# Reshaping a nanobody against phosphinothricin acetyltransferase

The target was a bacterial phosphinothricin acetyltransferase: MLIKKLLPEHWESVKKIYELGIATGLATFETQVPDWNNWDEKHLPFGRLVCIIDERVAGWVAISSVSSRDVYKGIAEISIYIHPSFKGLGIGFVLLNNVISESEENGIWTLQAGIFEENKSSYRLHEKAGFRKVGYRENLGQVNNQWHNIILFERRSKLVGFNLI

The starting binder was a 115-residue nanobody: QVQLQESGGGLVQAGGSLRLSCAVSGIEKIPRFLYWYRQAPGKQRELVAIINYEGVAEYADSAKGRFTISRDNTKNTVYLQMDNLKPEDTAVYYCNANERDTEYWGQGTQVTVSS

Co-folded model of the target and the binder:
């Protein structure tokens, strides 16, 4: 499998995978995929990756800022989606480890993820990648008339953000 | 020039064990990920195991509990310990590395499991 930068040429595949993720009702509170321009503006210009298997996009990962405050500039939230036909191939593990590395190279000292409690595979994936459960948020929001508890995960880099004090 | 060289394949009876090795040379940096794939006759190449730089591993369902991937970063070598081998494990086994959007493949090593 090959990990590449997510580029505009990948958008149709990324959009399809995102639509499939939304349709599960287990991945996000979003109900619609944005257009490319809105997606591009919302995500950091680094830490956006696709996984390629047999010339097909099998999954993607991207990160976004969590605050406009400069003191939190090194904190980002992860979004990761795997095409259902490519499950069980270790793609999430490879994407998550690659985005961790690229985020550190670009000055990110903390990655965060909010995971629906029902999404057991995402929970295991983040634990395996070294994320720590830092919170449990009761009935934080609803989608499709279902309220969801959110598990908050965080990974503090051991390489970045130690000499800024 | 990056080169991957597998070794340790051969003929083994069912229930037996083999240890595959793959040496990576000609690379400037230690690969972040090392992979084992296999291809049985008439089948597509399939992933067997992944290991990252820190030694954290991921396995295909067919390999879980029987196969163990490991790496030695001082030798740039990845290993696949295969235990309790079955005839369906008969395949050519390939190691793989990818860096900077480029994939590198070994020539493969034949594993044959007789009943």
């Amino acid at each position: 499998m090959l990990i590449k930068k997510l580029l505009p040429e990948h958008w149709e595949s990324v959009k399809k995978i995102y639509e499939l993720g939304i349709a599960t009702g287990l991945a996000t509170f979003e109900t619609q995929v944005p257009d490319w321009n809105n997606w591009d503006e919302k995500h950091l210009p680094f830490g956006r990756l696709v996984c390629i298997i047999d010339e097909r996009v099998a999954g993607w990962v991207a990160i976004s800022s969590v605050s406009s405050r400069d003191v939190y500039k090194g904190i980002a939230e992860i979004s990761i989606y795997i095409h259902p036909s490519f499950k069980g191939l270790g793609i999430g593990f490879v994407l998550l480890n690659n985005v961790i590395s690229e985020s550190e190279e670009n000055g990110i000292w903390t990655l965060q993820a909010g995971i629906f409690e029902e999404n057991k595979s995402s929970y295991r994936l983040h634990e395996k990648a070294g994320f720590r459960k830092v919170g449990y948020r009761e009935n934080l929001g609803q989608v499709n008339n279902q309220w969801h508890n959110i598990i908050l995960f965080e990974r503090r880099s051991k390489l970045v953000g130690f000499n800024l004090i | 020039q990056v080169q991957l060289q597998e070794s340790g394949g051969g003929l083994v009876q069912a229930g037996g064990s083999l240890r595959l090795s793959c040496a990576v040379s000609g690379i400037e940096k230690i690969p972040r990920f090392l992979y084992w794939y296999r291809q049985a006759p008439g089948k597509q190449r399939e992933l067997v195991a992944i290991i990252n730089y820190e030694g954290v591993a991921e396995y295909a369902d067919s390999a879980k509990g029987r196969f163990t991937i490991s790496r030695d970063n001082t030798k740039n070598t990845v290993y696949l310990q295969m235990d309790n081998l079955k005839p369906e494990d008969t395949a050519v086994y390939y190691c793989n590395a990818n860096e900077r959007d480029t994939e590198y493949w070994g020539q493969g090593t034949q594993v044959t499991v007789s009943s």

The site combined the target's N-terminal stretch, M1 to K5, with a helical surface bearing F93, V94, N97 and K128. The nanobody's CDR3 loop lay along the former, while CDR1 and CDR2 covered the latter. Residues are numbered sequentially along each chain, not by an antibody scheme.

Every structure here, like every gain, loss or tie, was computed rather than measured. Each round changed the best design so far, called the reference.

## Round 1: N98V

In CDR3, N98 hydrogen-bonded to the backbone of target M1. According to the prediction, N98V made the binder worse at holding the target. The variant could not be placed reliably, perhaps because valine's side chain cannot form that bond.

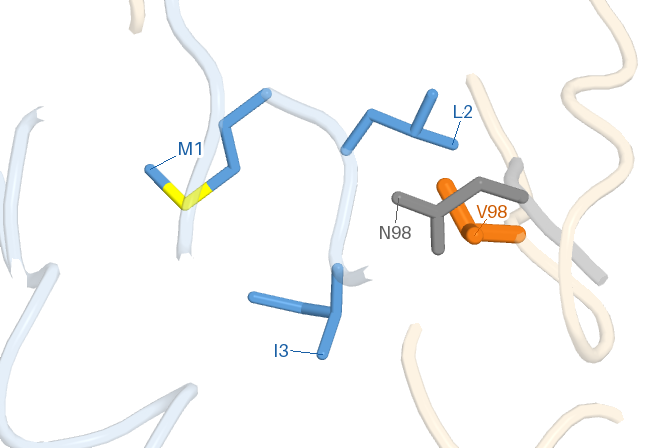
N98V near target M1, L2 and I3, with the old side chain gray, the new one orange and target residues blue. Dashes in these pictures mark polar contacts in a single prediction; the text counts only contacts that most of the models share.

## Round 2: F33W and Y35K

Both changes fell in CDR1, where F33 rested against target F93, V94 and N97, and Y35 against M1. The variant was expected to bind more weakly than the reference, and its position on the target was uncertain. A bulkier ring or a charge beside nonpolar residues could have been responsible.

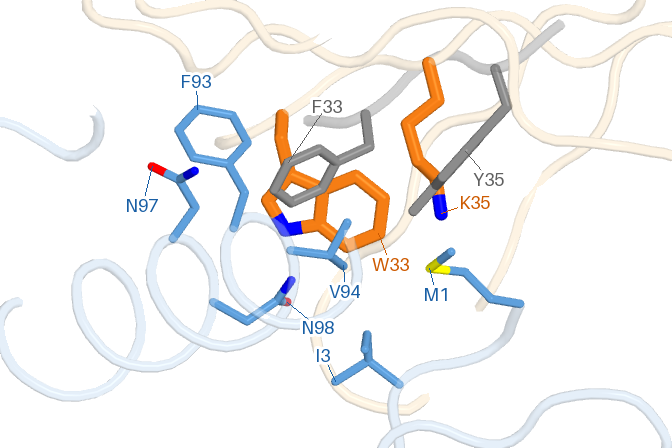
F33W and Y35K near target M1, F93, V94 and N97.

## Round 3: Y35T

This time the binder tyrosine touching target M1 changed alone, to threonine. With Y35T applied, predicted binding was reduced. No dependable model of the complex emerged, leaving no contacts to explain the loss.

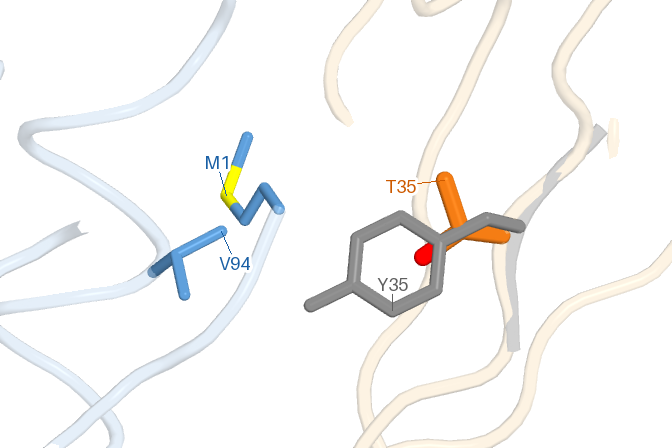
Y35T beside target M1 and V94.

## Round 4: F33R

Arginine replaced the binder ring that lay on target F93, V94 and N97. The calculation placed F33R below the reference. How the variant would sit was unclear, but a charged side chain plausibly suited this largely hydrophobic patch poorly.

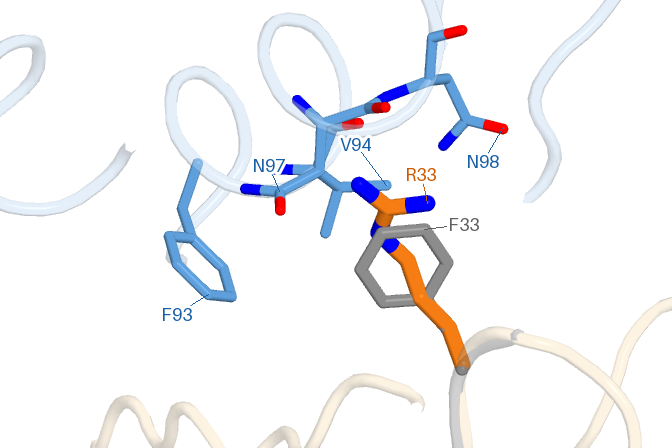
F33R laid onto the earlier design's pose, near target F93, V94 and N97.

## Round 5: N98W

Binder N98, with its hydrogen bond to the target's M1 backbone, became tryptophan. The prediction was a poorer hold on the target. No convincing binding arrangement was found, and the large, rigid ring may have been hard to fit against the target backbone.

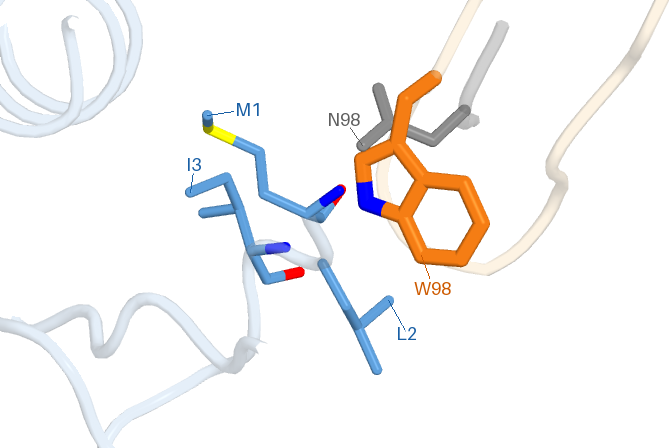
N98W alongside target M1, L2 and I3.

## Round 6: Y35I and T102I

Isoleucine replaced both binder Y35, which leaned on target M1, and CDR3's T102, which grazed target L2. The pair was expected to bind about as tightly as the reference, and was not kept.

I35 only brushed M1, I102 had no lasting contact, and framework L47 came away from target L89. The lost packing was apparently dispensable in this combination.

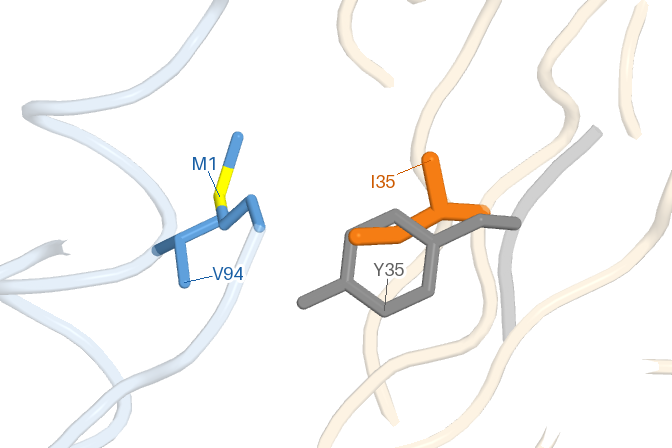
Y35I next to target M1 and V94.

## Round 7: Y35K and V56L

Lysine again replaced the binder tyrosine on target M1, now alongside a change to CDR2's V56, which touched target F93 and K128. With both applied, modelled binding was reduced, and the variant had no trustworthy placement. Sharing Y35K with round 2 made the lysine a suspect, though it was never tested alone.

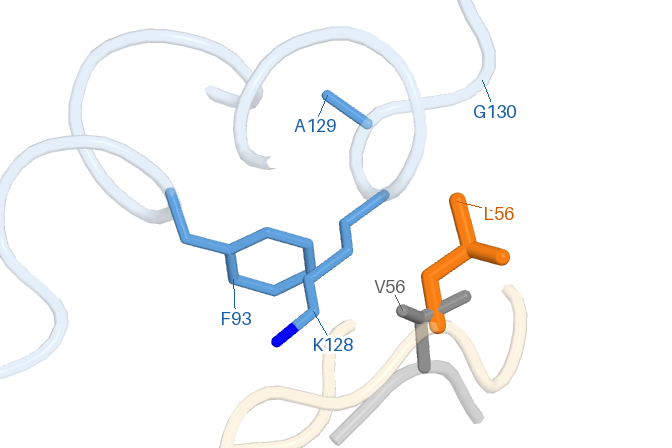
V56L near target F93, K128, A129 and G130.

## Round 8: Y35G

Glycine removed the side chain that binder Y35 had set against target M1. The computed ranking put Y35G about level with the reference, which remained the starting design.

G35 made no stable contact, framework Y37 lost its hydrogen bond to M1, and binder I50 left target G90 and V94. The ring seemed inessential, but the contacts did not explain why glycine was tolerated when threonine was not.

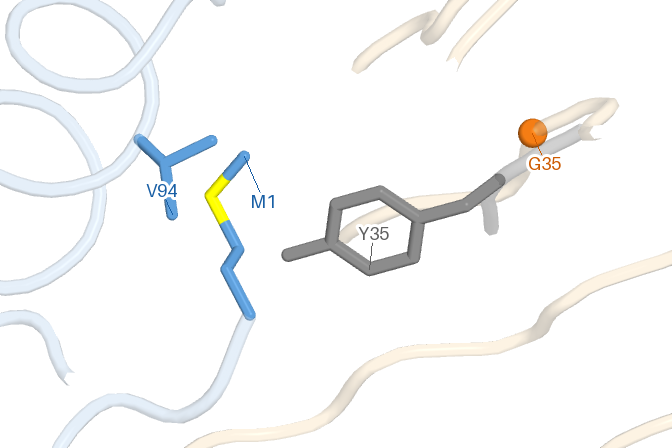
Y35G with target M1 and V94.

## Round 9: N98Q

This change lengthened binder N98, the partner of the target's M1 backbone, by one carbon. According to the prediction, it made the binder better at holding the target, and the variant became the reference.

Q98 lay against target L2 and hydrogen-bonded to the backbone of I3. Unlike valine or tryptophan, glutamine preserved the amide, and its extra reach probably suited the target strand.

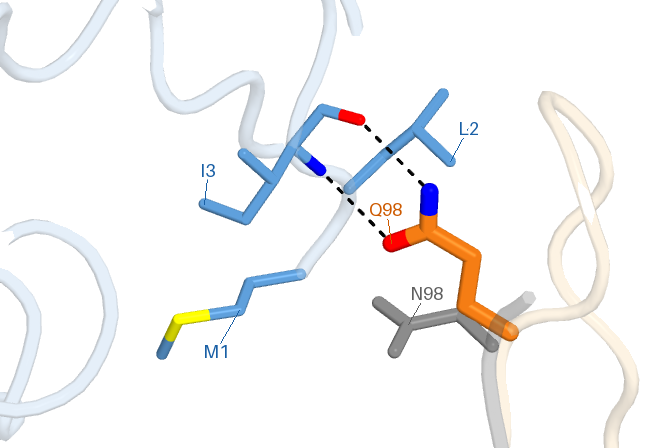
N98Q beside target M1, L2 and I3.

## Round 10: F33L

Leucine replaced binder F33, the ring on target F93, V94 and N97. With F33L applied, predicted binding was greatly enhanced, and the change was carried forward.

L33 still touched V94 and N97. Its neighbor R32 gained packing and a hydrogen bond with target N97, although it lost a salt bridge to E105 and approached the like-charged R155. Binder Y35 also left target M1, and I50 left G90. A compact, nonpolar side chain may have let CDR1 settle against the helix better than a ring or arginine did.

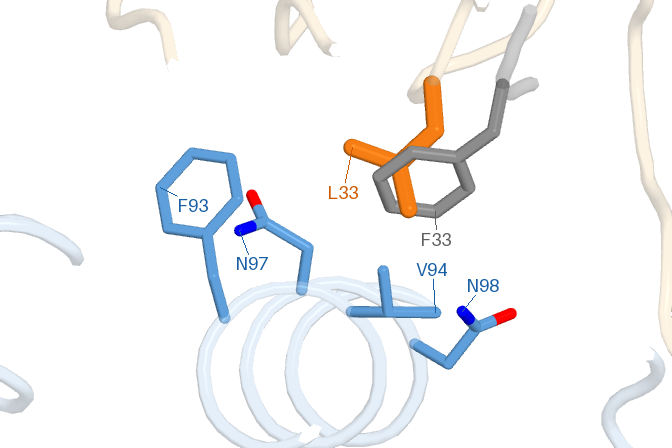
F33L near target F93, V94 and N97.

## Round 11: A57S

In CDR2, A57 hydrogen-bonded through its backbone to target K128. The serine variant was expected to bind about as tightly as the reference, and was set aside. The bond survived, presumably because it needed no particular side chain, while binder Y35 lost a contact with target V94.

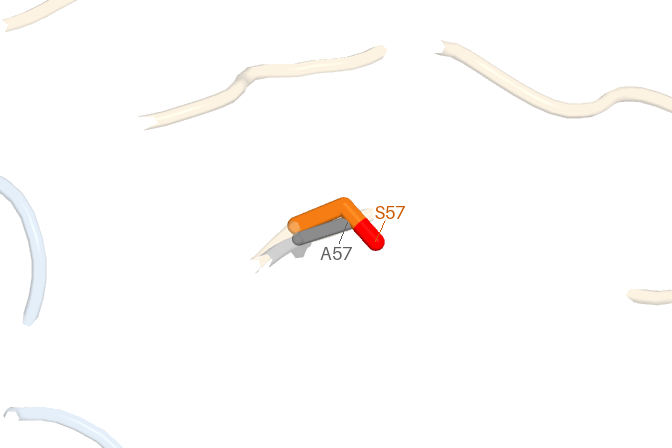
A57S, with no target residue close enough to draw.

## Round 12: V56A and D101F

Binder V56 sat against target F93 and K128, while CDR3's D101 only skimmed L2, I3 and K4. The calculation placed the double change above the reference, and both substitutions were kept.

A56 retained only F93, whereas F101 spread across target I3, K4, K5 and L49. An aromatic ring can cover both hydrophobic residues and the carbon stems of lysines. That offered a plausible reason for the gain, but neither change was tested separately.

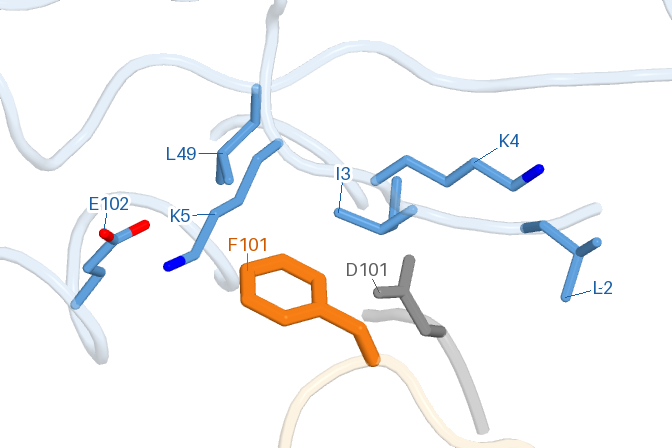
D101F among target I3, K4, K5 and L49.

## Round 13: A57T

Binder A57, still linked by its backbone to target K128, became threonine. The prediction left the binder essentially no better or worse at holding the target, so alanine stayed.

The bond persisted, binder A56 picked up K128, and Y35 slipped off target V94. As with serine, the side chain seemed to matter little.

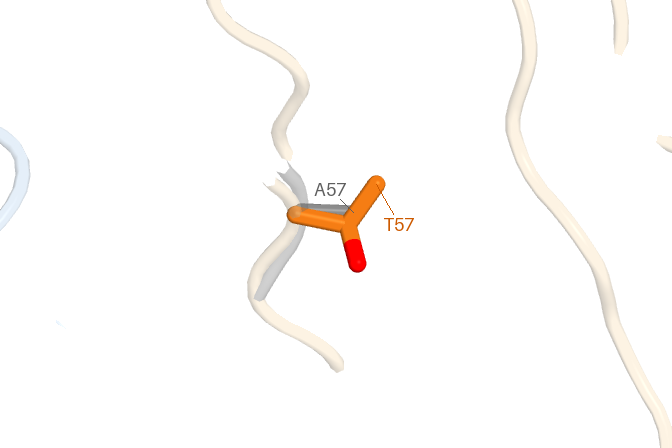
A57T, with no target residue within drawing range.

## Round 14: A56I and F101L

Binder A56 touched target F93, and F101 covered I3, K4, K5 and L49. With isoleucine and leucine in their places, the variant was expected to bind more weakly than the reference, and was dropped.

I56 reached both F93 and K128, but L101 kept only K5 and L49. Binder Y35 and E58 also lost their respective contacts with target V94 and G90. Less coverage of the strand, extra bulk at position 56, or both could have been the cause.

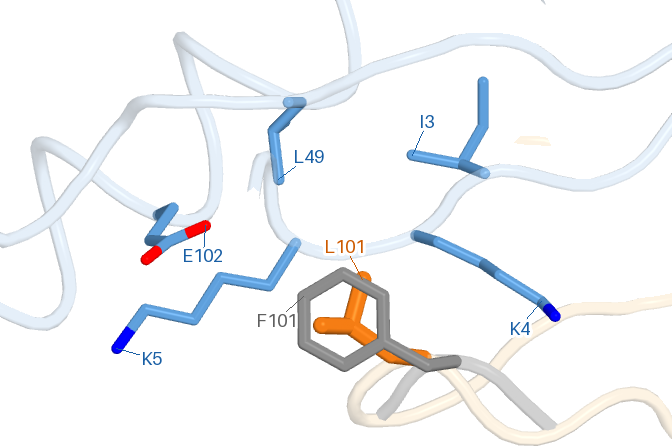
F101L among target I3, K4, K5 and L49.

## Round 15: E54Q

In CDR2, E54 formed a salt bridge with target R155. With E54Q applied, computed binding was reduced, and the reference stood.

Q54 found no consistent partner. Binder R32 traded its hydrogen bond to target N97 for one to S101 and a salt bridge to E104, while binder I50 gained contact with V94. Since glutamine is about the size of glutamate, the missing charge was the likely cause.

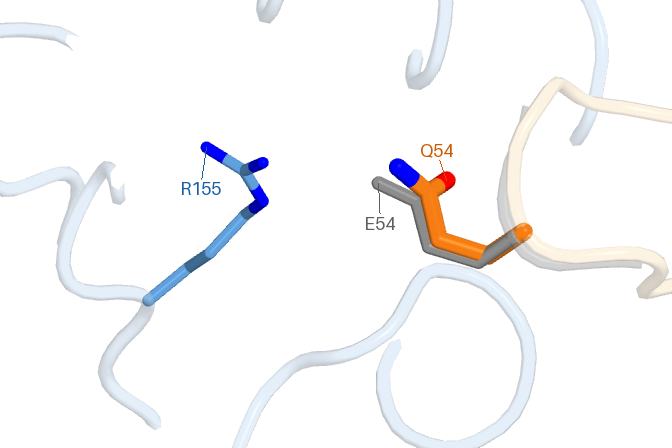
E54Q beside target R155.

## The resulting design

The best design came from round 12, carried F33L, V56A, N98Q and D101F, and was predicted to bind far better than the starting nanobody. Its interface was modelled with confidence.

Its sequence was: QVQLQESGGGLVQAGGSLRLSCAVSGIEKIPRLLYWYRQAPGKQRELVAIINYEGAAEYADSAKGRFTISRDNTKNTVYLQMDNLKPEDTAVYYCNAQERFTEYWGQGTQVTVSS

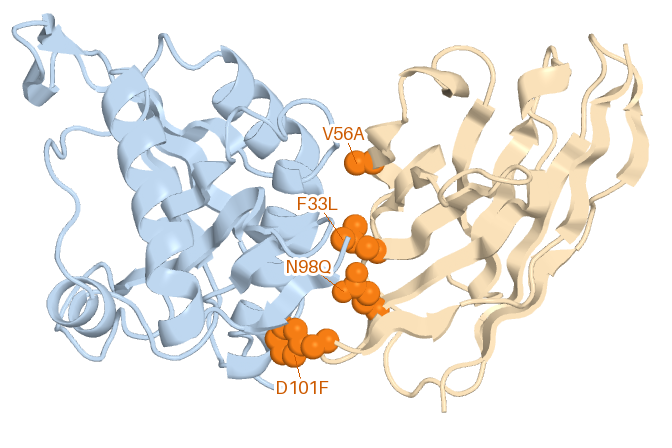
The whole final complex, with the target pale blue, the binder pale orange and side chains that differ from the start as orange spheres.

## What this target wants from a binder

Against the target's F93, V94 and N97, the predictions favored a compact hydrophobic leucine at binder position 33, with R32 and N52 hydrogen-bonding to N97. Along the N-terminal strand, they favored a long amide at binder position 98, where glutamine ultimately bonded to the backbones of target M1 and I3. They also favored an aromatic F101 paired with a small A56.

Acidic CDR2 residues matched the target's positive charges, E54 with R155 and E58 with K128, although only E54 was tested. Binder position 57 worked through its backbone and accepted alanine, serine or threonine.

The predictions argued against arginine at binder position 33, valine or tryptophan at 98, and neutralizing E54. They also disfavored A56I with F101L, and both pairs containing Y35K. Position 35 could lose its ring, but threonine there lowered predicted binding, and no replacement tried offered a gain.